# Side-chain replacements in a minibinder designed against a YdhG-like protein

The starting design was a 63-residue, three-helix minibinder, modelled with its second helix lying against strands and loops of a YdhG-like domain-containing protein from the Terrabacteria group.

Target sequence: MSTKQPAMSPSDQPVTEVLDRATGPRRAEADELLAMFGEVSGAPPVVWAGRIIGFGEYRYRYESGRTGLSPRLAFAPGSTKHTIYLPEHFAERWPDLLSQLGPHDASKVCLYLKRLTGVDRGVLRELLERTLAETPSTTS

Starting design: MPGNYFSKAEVEAMMDRMRELRRIIKASGGKDLEAIEDVTDLFNTIILHHPEYADELEAIFKM

The two are predicted to dock like this:
């Protein structure tokens, strides 16, 4: 039974519980993503909202005036794909990177990788670096 | 990531899609892994950008 959590806050849920949502060959791929996100961000992994592995934090404000926290980088491992959260309209903003990335699908704010096979890791790191540049911590 | 990435209408459409996915998952006896992943992905997308919907999202997850 899950307890109602605050909408978005870091938690002490074990990261392995979320990584274990990836199955088969994706489980080792999730470990690879965990390492890459950690290296790029310089931050420890933290579970957000029970299913998201986030790195770093920044504060934001809604138009309603409410404030909250969000991770600077985040991904969610899964049994059919990995979901990586990138800036709004990233595919339109960075078409050259996506053309070089390898197999993927994209929405307005999500990059989907069914597998890491064929995915250019350097290009993926660059996407993460650009995402960090747009989510500066409150200390910057 | 935060703020006004999605309009209220867009979030409502995403939640309607989540409700449909929950029906599909139930009809499959919990075996449609892609639908399970898609509903989870929509949950994560909404909660990351519009956490004010947390209560509604949890209700959909429990359908």
């Amino acid at each position: 039974m899950s307890t109602k959590q605050p909408a978005m806050s870091p938690s002490d849920q074990p990261v392995t519980e979320v990584l274990d949502r990836a199955t088969g060959p994706r489980r080792a791929e999730a470990d690879e993503l965990l390492a890459m996100f950690g290296e790029v961000s310089g931050a420890p992994p933290v579970v957000w909202a029970g299913r998201i592995i986030g790195f770093g934090e920044y504060r934001y404000r809604y138009e309603s005036g409410r404030t909250g926290l969000s991770p600077r980088l985040a991904f969610a491992p899964g049994s059919t794909k990995h979901t990586i959260y990138l800036p709004e309209h990233f595919a339109e903003r960075w078409p050259d990177l996506l053309s070089q990335l390898g197999p993927h699908d994209a929405s307005k704010v999500c990059l989907y990788l069914k597998r890491l096979t064929g995915v250019d890791r350097g290009v993926l790191r660059e996407l993460l670096e650009r995402t960090l540049a747009e989510t500066p911590s409150t200390t910057s | 990531m935060p703020g006004n990435y999605f309009s209220k209408a867009e979030v409502e459409a995403m939640m309607d899609r989540m409700r449909e996915l929950r029906r599909i998952i139930k009809a499959s006896g919990g075996k449609d892994l892609e639908a399970i992943e898609d509903v989870t992905d929509l949950f994560n997308t909404i909660i990351l950008h519009h956490p004010e919907y947390a209560d509604e999202l949890e209700a959909i997850f429990k359908m």

Along binder helix 2, Glu37 hydrogen-bonded to the backbone of target Ser79, Thr80 and Lys81, Asp41 to target Thr83 and Tyr112, and Asn44 to target Tyr85. Binder Ile47, Leu48 and Pro51 gathered around target Met8. Near the binder's N-terminus, Tyr5 and Phe6 met the target loop carrying Lys108 and Val109. Binder Glu10, Asp38 and Asp55 formed salt bridges with target Lys108, Lys81 and Lys4, respectively.

Nothing was measured in a laboratory: the structures and the effect of each change came from a predictive model. At each step, a script made replacements in the best binder so far, called the template.

## 1. Pro51→Val

Binder Pro51, in the loop after helix 2, rested against target Met8 and Tyr62. With valine there, the design was a poorer predicted binder and was set aside. The model could not place it reliably. Proline restricts the backbone, so its ring may have both shaped the turn and supplied a nonpolar contact surface.

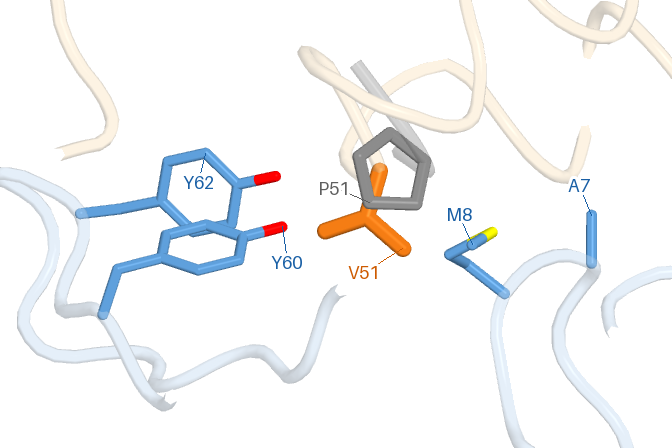
Pro51→Val, with the old side chain in gray, the new one in orange, and target Ala7, Met8, Tyr60 and Tyr62 in blue. Dashes in these pictures mark polar contacts in a single prediction; a bond that most other predictions lack is treated as absent in the text.

## 2. His50→Pro/Glu52→Gln/Asp55→Tyr

In the same binder loop, His50 had no consistent partner and Glu52 only grazed target Tyr62, while Asp55 in helix 3 paired with target Lys4. The modelled interaction became much weaker, and the template stood. No dependable arrangement emerged. Losing the salt bridge or straining the loop with another proline could have contributed, but the effects were not separated.

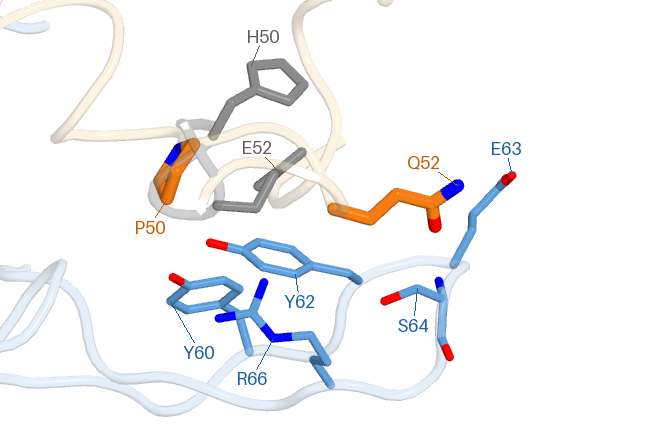
His50→Pro/Glu52→Gln laid onto the earlier design's pose, near target Tyr60, Tyr62 and Glu63.

## 3. Glu34→Thr/Asp41→Tyr/Thr45→Met

On binder helix 2, Asp41 hydrogen-bonded to target Thr83 and Tyr112. Glu34 brushed target Thr80, and Thr45 lightly met target Tyr85, Val109 and Cys110. By the model, this variant was far less likely to bind, and it was dropped. Its position on the target was uncertain. Bulkier side chains may have crowded the target's strands, although no single replacement could be blamed.

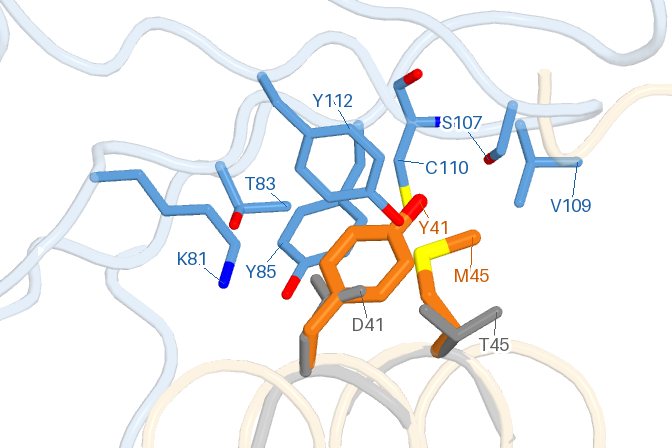
Asp41→Tyr/Thr45→Met superimposed on the earlier design's pose, with target Lys81, Thr83, Tyr85 and Tyr112.

## 4. Asn44→Asp

Binder Asn44, in helix 2, lay against target Ile52 and hydrogen-bonded to target Tyr85. Aspartate gave a much poorer predicted binder, so asparagine stayed. The complex was too uncertain for contacts to be assigned. The two residues are similar in shape, which suggests a penalty for burying a charge or losing the amide's hydrogen-bond donor.

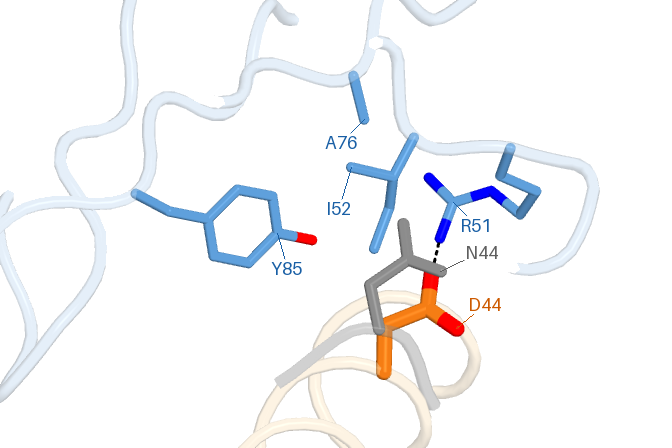
Asn44→Asp among target Arg51, Ile52, Ala76 and Tyr85.

## 5. Met1→Gly

The binder's N-terminal methionine made no persistent contact with the target. The modelled interaction grew stronger with glycine, and this variant became the template. Gly1 only skimmed target Tyr58, and binder Ile47 lost its packing against target Ala49. These contacts did not explain the gain, though a smaller, more flexible terminus may have been easier to accommodate.

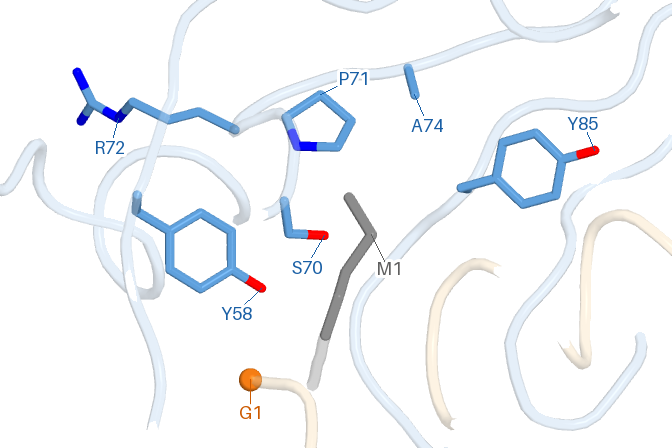
Met1→Gly with target Tyr58, Ser70, Pro71 and Arg72.

## 6. Phe6→Glu

Phe6, in the binder's N-terminal loop, leaned on target Lys108 and Val109. Glutamate made the design far less likely to bind, by the model, and was not kept. No reliable placement was found. Despite the nearby positive charge, this site probably favored a nonpolar surface against the valine and the hydrocarbon part of the lysine.

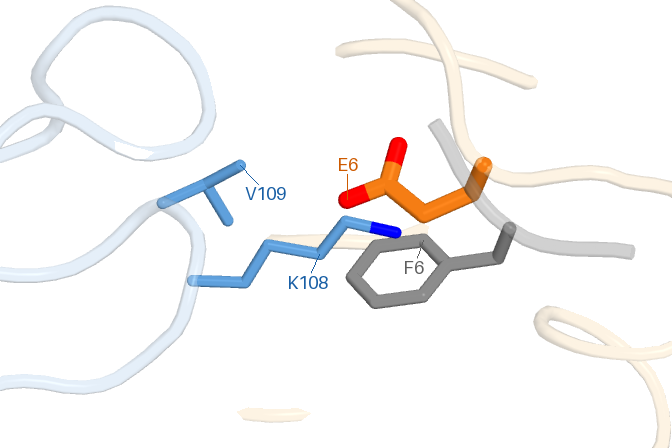
Phe6→Glu beside target Lys108 and Val109.

## 7. Asp41→Glu

In the current template, binder Asp41 formed a salt bridge with target Lys81 and a hydrogen bond with target Thr83. Lengthening the acid weakened the modelled interaction, and aspartate was retained. Glu41 kept the salt bridge but hydrogen-bonded to target Tyr112 instead, also packing against it. Since the charge was unchanged, the extra methylene probably positioned the carboxylate less favorably.

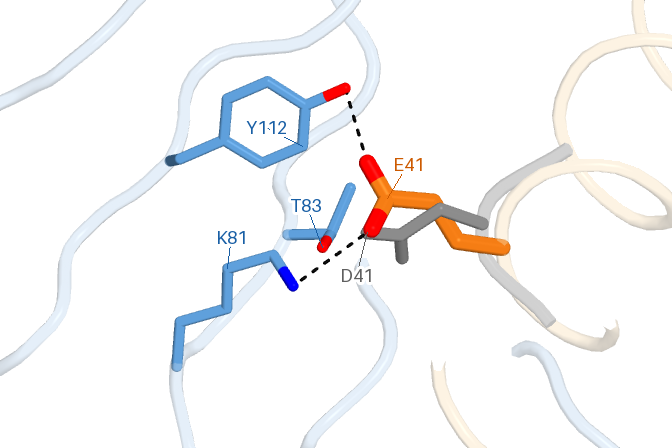
Asp41→Glu with target Lys81, Thr83 and Tyr112.

## 8. Asp41→Arg

The same binder aspartate, partnered with target Lys81 and Thr83, was next replaced by arginine. The result was a far poorer predicted binder, leaving the template unchanged. The model settled on no clear complex. A long, positive side chain would plausibly repel the lysine and crowd a site where even glutamate had fared worse.

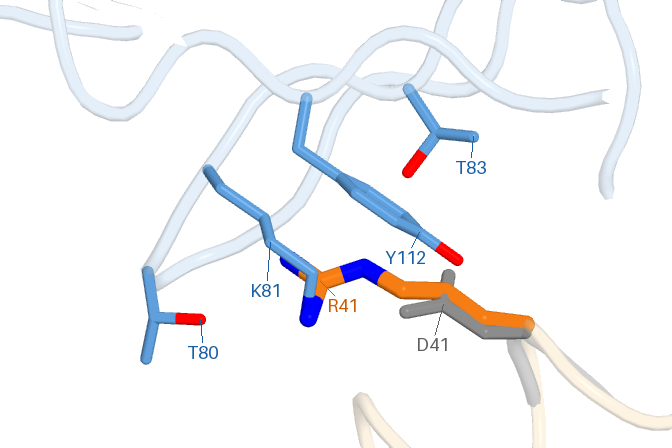
Arg in place of Asp41, laid onto the earlier design's pose beside target Thr80, Lys81, Thr83 and Tyr112.

## 9. Asn44→Thr

Binder Asn44 still contacted target Ile52 and Tyr85, hydrogen-bonding to the latter. With threonine, the modelled interaction was much weaker, and the variant was discarded. Its contacts could not be read with confidence. Threonine is polar but shorter and branched near the backbone, so its hydroxyl may not have reached the tyrosine.

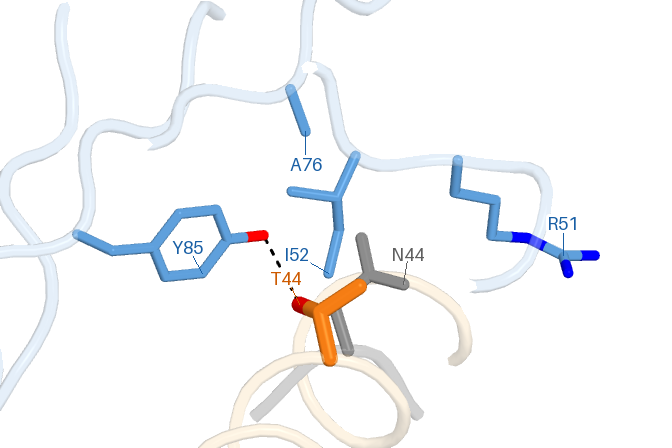
Asn44→Thr near target Arg51, Ile52, Ala76 and Tyr85.

## 10. Asn44→Asp

The replacement from step 4 recurred, now on the template carrying Gly1, again altering the amide that met target Ile52 and Tyr85. By the model, binding was once more far less likely, and Asn44 remained. The variant had no well-defined placement. The altered terminus evidently did not offset the presumed cost of a charge here.

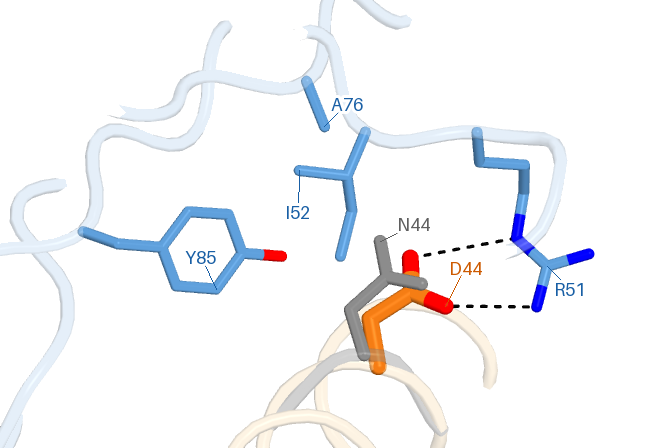
Asn44→Asp beside target Arg51, Ile52, Ala76 and Tyr85.

## 11. Asn44→Ile

This step put a nonpolar side chain where binder Asn44 touched target Ile52 and Tyr85. The design was a much poorer predicted binder and was not carried forward. Its docking was unresolved. Isoleucine cannot hydrogen-bond to the tyrosine through its side chain, and added hydrophobic surface apparently did not compensate.

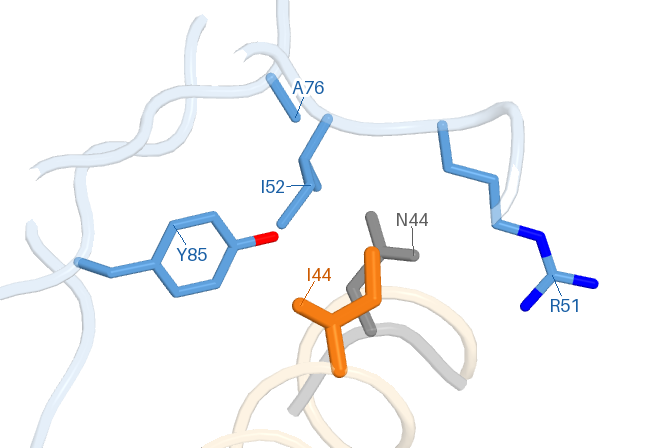
Asn44→Ile with target Arg51, Ile52, Ala76 and Tyr85.

## 12. Tyr5→Val

Tyr5, in the binder's N-terminal loop, lay against target Glu88 and Val109, while its backbone hydrogen-bonded to target Lys108. Valine made the modelled interaction much stronger and entered the template. Val5 kept the backbone bond and the Glu88 contact but no longer packed against Val109; binder Asp41 also lost its hydrogen bond to target Thr83. The contacts alone did not account for the gain. A compact, β-branched residue may have favored the extended backbone shape suited to the bond with Lys108.

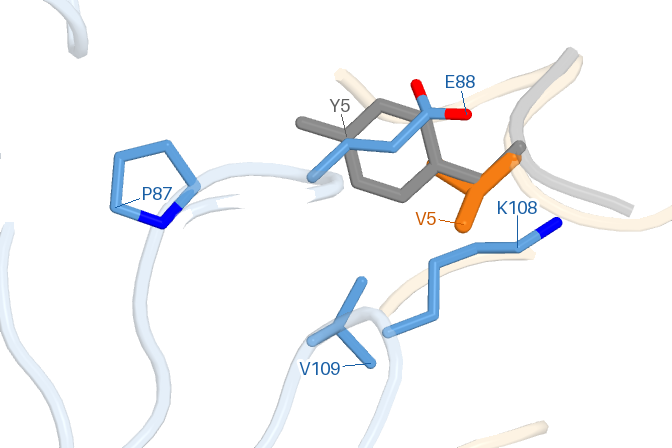
Tyr5→Val among target Pro87, Glu88, Lys108 and Val109.

## 13. Leu48→Ile

Leu48, near the end of binder helix 2, nestled against target Met8, Pro71 and Tyr85. The isoleucine variant was about as likely to bind, by the model, so the template kept leucine. Ile48 retained Met8 and Tyr85 as partners but lost Pro71, and binder Val5 no longer packed against target Glu88. The patch seemed to tolerate a different nonpolar shape of the same size.

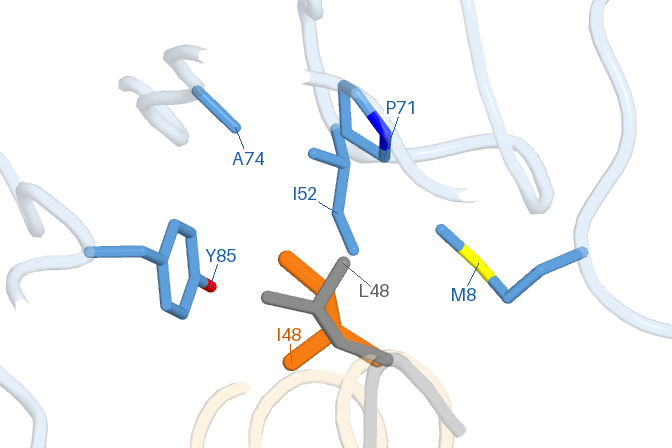
Leu48→Ile with target Met8, Ile52, Pro71 and Tyr85.

## 14. Phe61→Tyr

In binder helix 3, Phe61 rested on target Arg51. Tyrosine left the modelled interaction essentially unchanged and was not adopted. Tyr61 preserved the packing and added a hydrogen bond to the arginine. That bond may have done little more than replace one to water.

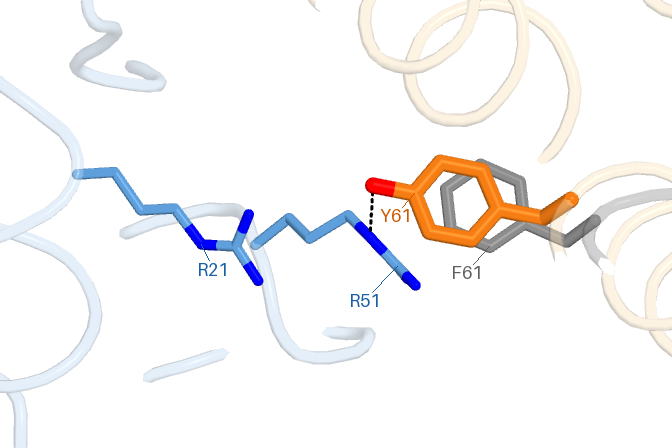
Phe61→Tyr near target Arg21 and Arg51.

## 15. Val5→Glu/Phe6→Asp/Leu48→Val

Binder Val5 contacted target Glu88 and Lys108, Phe6 lay on target Lys108 and Val109, and Leu48 met target Met8, Pro71 and Tyr85. Replacing all three produced a far poorer predicted binder, which was rejected. No trustworthy complex was obtained. An acid at position 6 had already fared badly, Glu5 might have been repelled by target Glu88, and Val48 might have left a gap, but their shares were unknown.

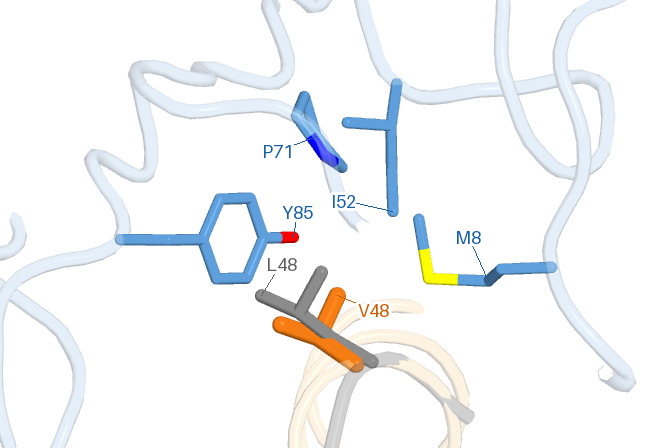
Leu48→Val beside target Met8, Ile52, Pro71 and Tyr85.

## 16. Asn44→Gly

Glycine removed the binder side chain that touched target Ile52 and hydrogen-bonded to target Tyr85. The modelled interaction weakened greatly, and the template was retained. The variant could not be positioned with confidence. Glycine may have loosened the helix, but the simplest inference covering aspartate, threonine and isoleucine as well was that the site favored asparagine's neutral amide.

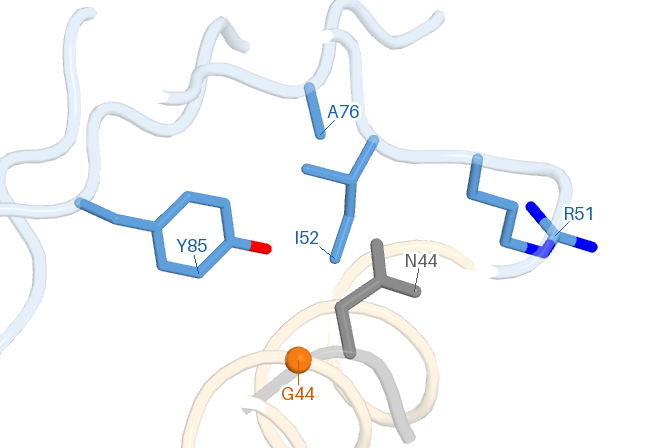
Asn44→Gly among target Arg51, Ile52, Ala76 and Tyr85.

## 17. Leu33→Val/Phe43→Tyr/Phe61→Met

In binder helix 2, Leu33 had no lasting target contact and Phe43 brushed target Ala49 and Arg51; Phe61 in helix 3 lay against that arginine. By the model, the variant was more likely to bind, and it became the template. Val33 grazed target Ser79 and Thr80, Tyr43 kept the same light contacts, and Met61 only just reached target Arg51. These marginal contacts offered no clear explanation, and no replacement could be credited individually.

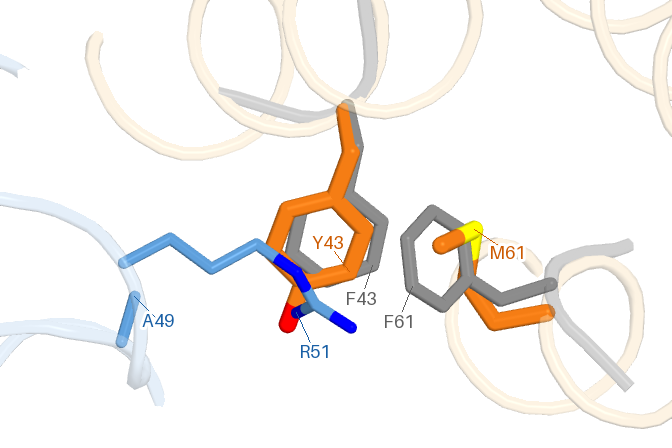
Phe43→Tyr/Phe61→Met with target Ala49 and Arg51.

## The resulting design and the target's preferences

The best design carried Met1→Gly/Tyr5→Val/Leu33→Val/Phe43→Tyr/Phe61→Met. It was a far better predicted binder than the start, with a confidently modelled interface.

Final design: GPGNVFSKAEVEAMMDRMRELRRIIKASGGKDVEAIEDVTDLYNTIILHHPEYADELEAIMKM

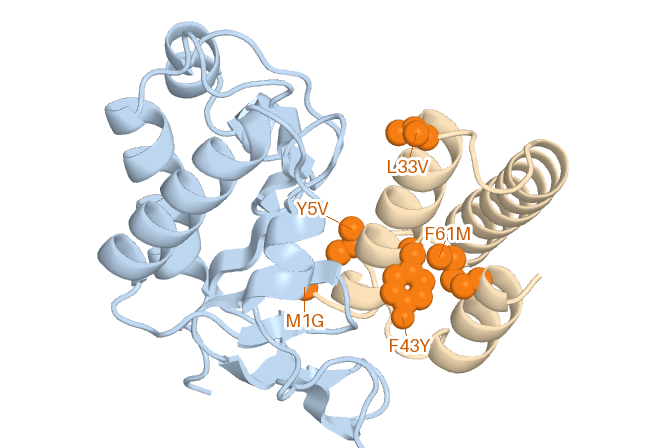
The whole final complex, with the target in pale blue, the binder in pale orange, and side chains differing from the start as orange spheres.

The predictions favored closely fitted polar residues on binder helix 2: a neutral amide at Asn44 for target Tyr85, and a short acid at Asp41, whose partners varied among target Lys81, Thr83 and Tyr112. Nonpolar packing flanked these, with Phe6 on target Lys108 and Val109, leucine or isoleucine at position 48 on target Met8 and Tyr85, and Pro51 on target Met8 and Tyr62. At the binder's N-terminus, the smaller Gly1 and Val5 were preferred.

Binder Glu37 still held the target loop at Ser79 and Thr80, and Glu10 and Asp55 paired with target Lys108 and Lys4, although none was varied alone.

The predictions disfavored replacing binder Asn44, lengthening Asp41 or reversing its charge, placing an acid at position 6, and exchanging Pro51 for valine. An added hydrogen bond from position 61 brought no predicted benefit.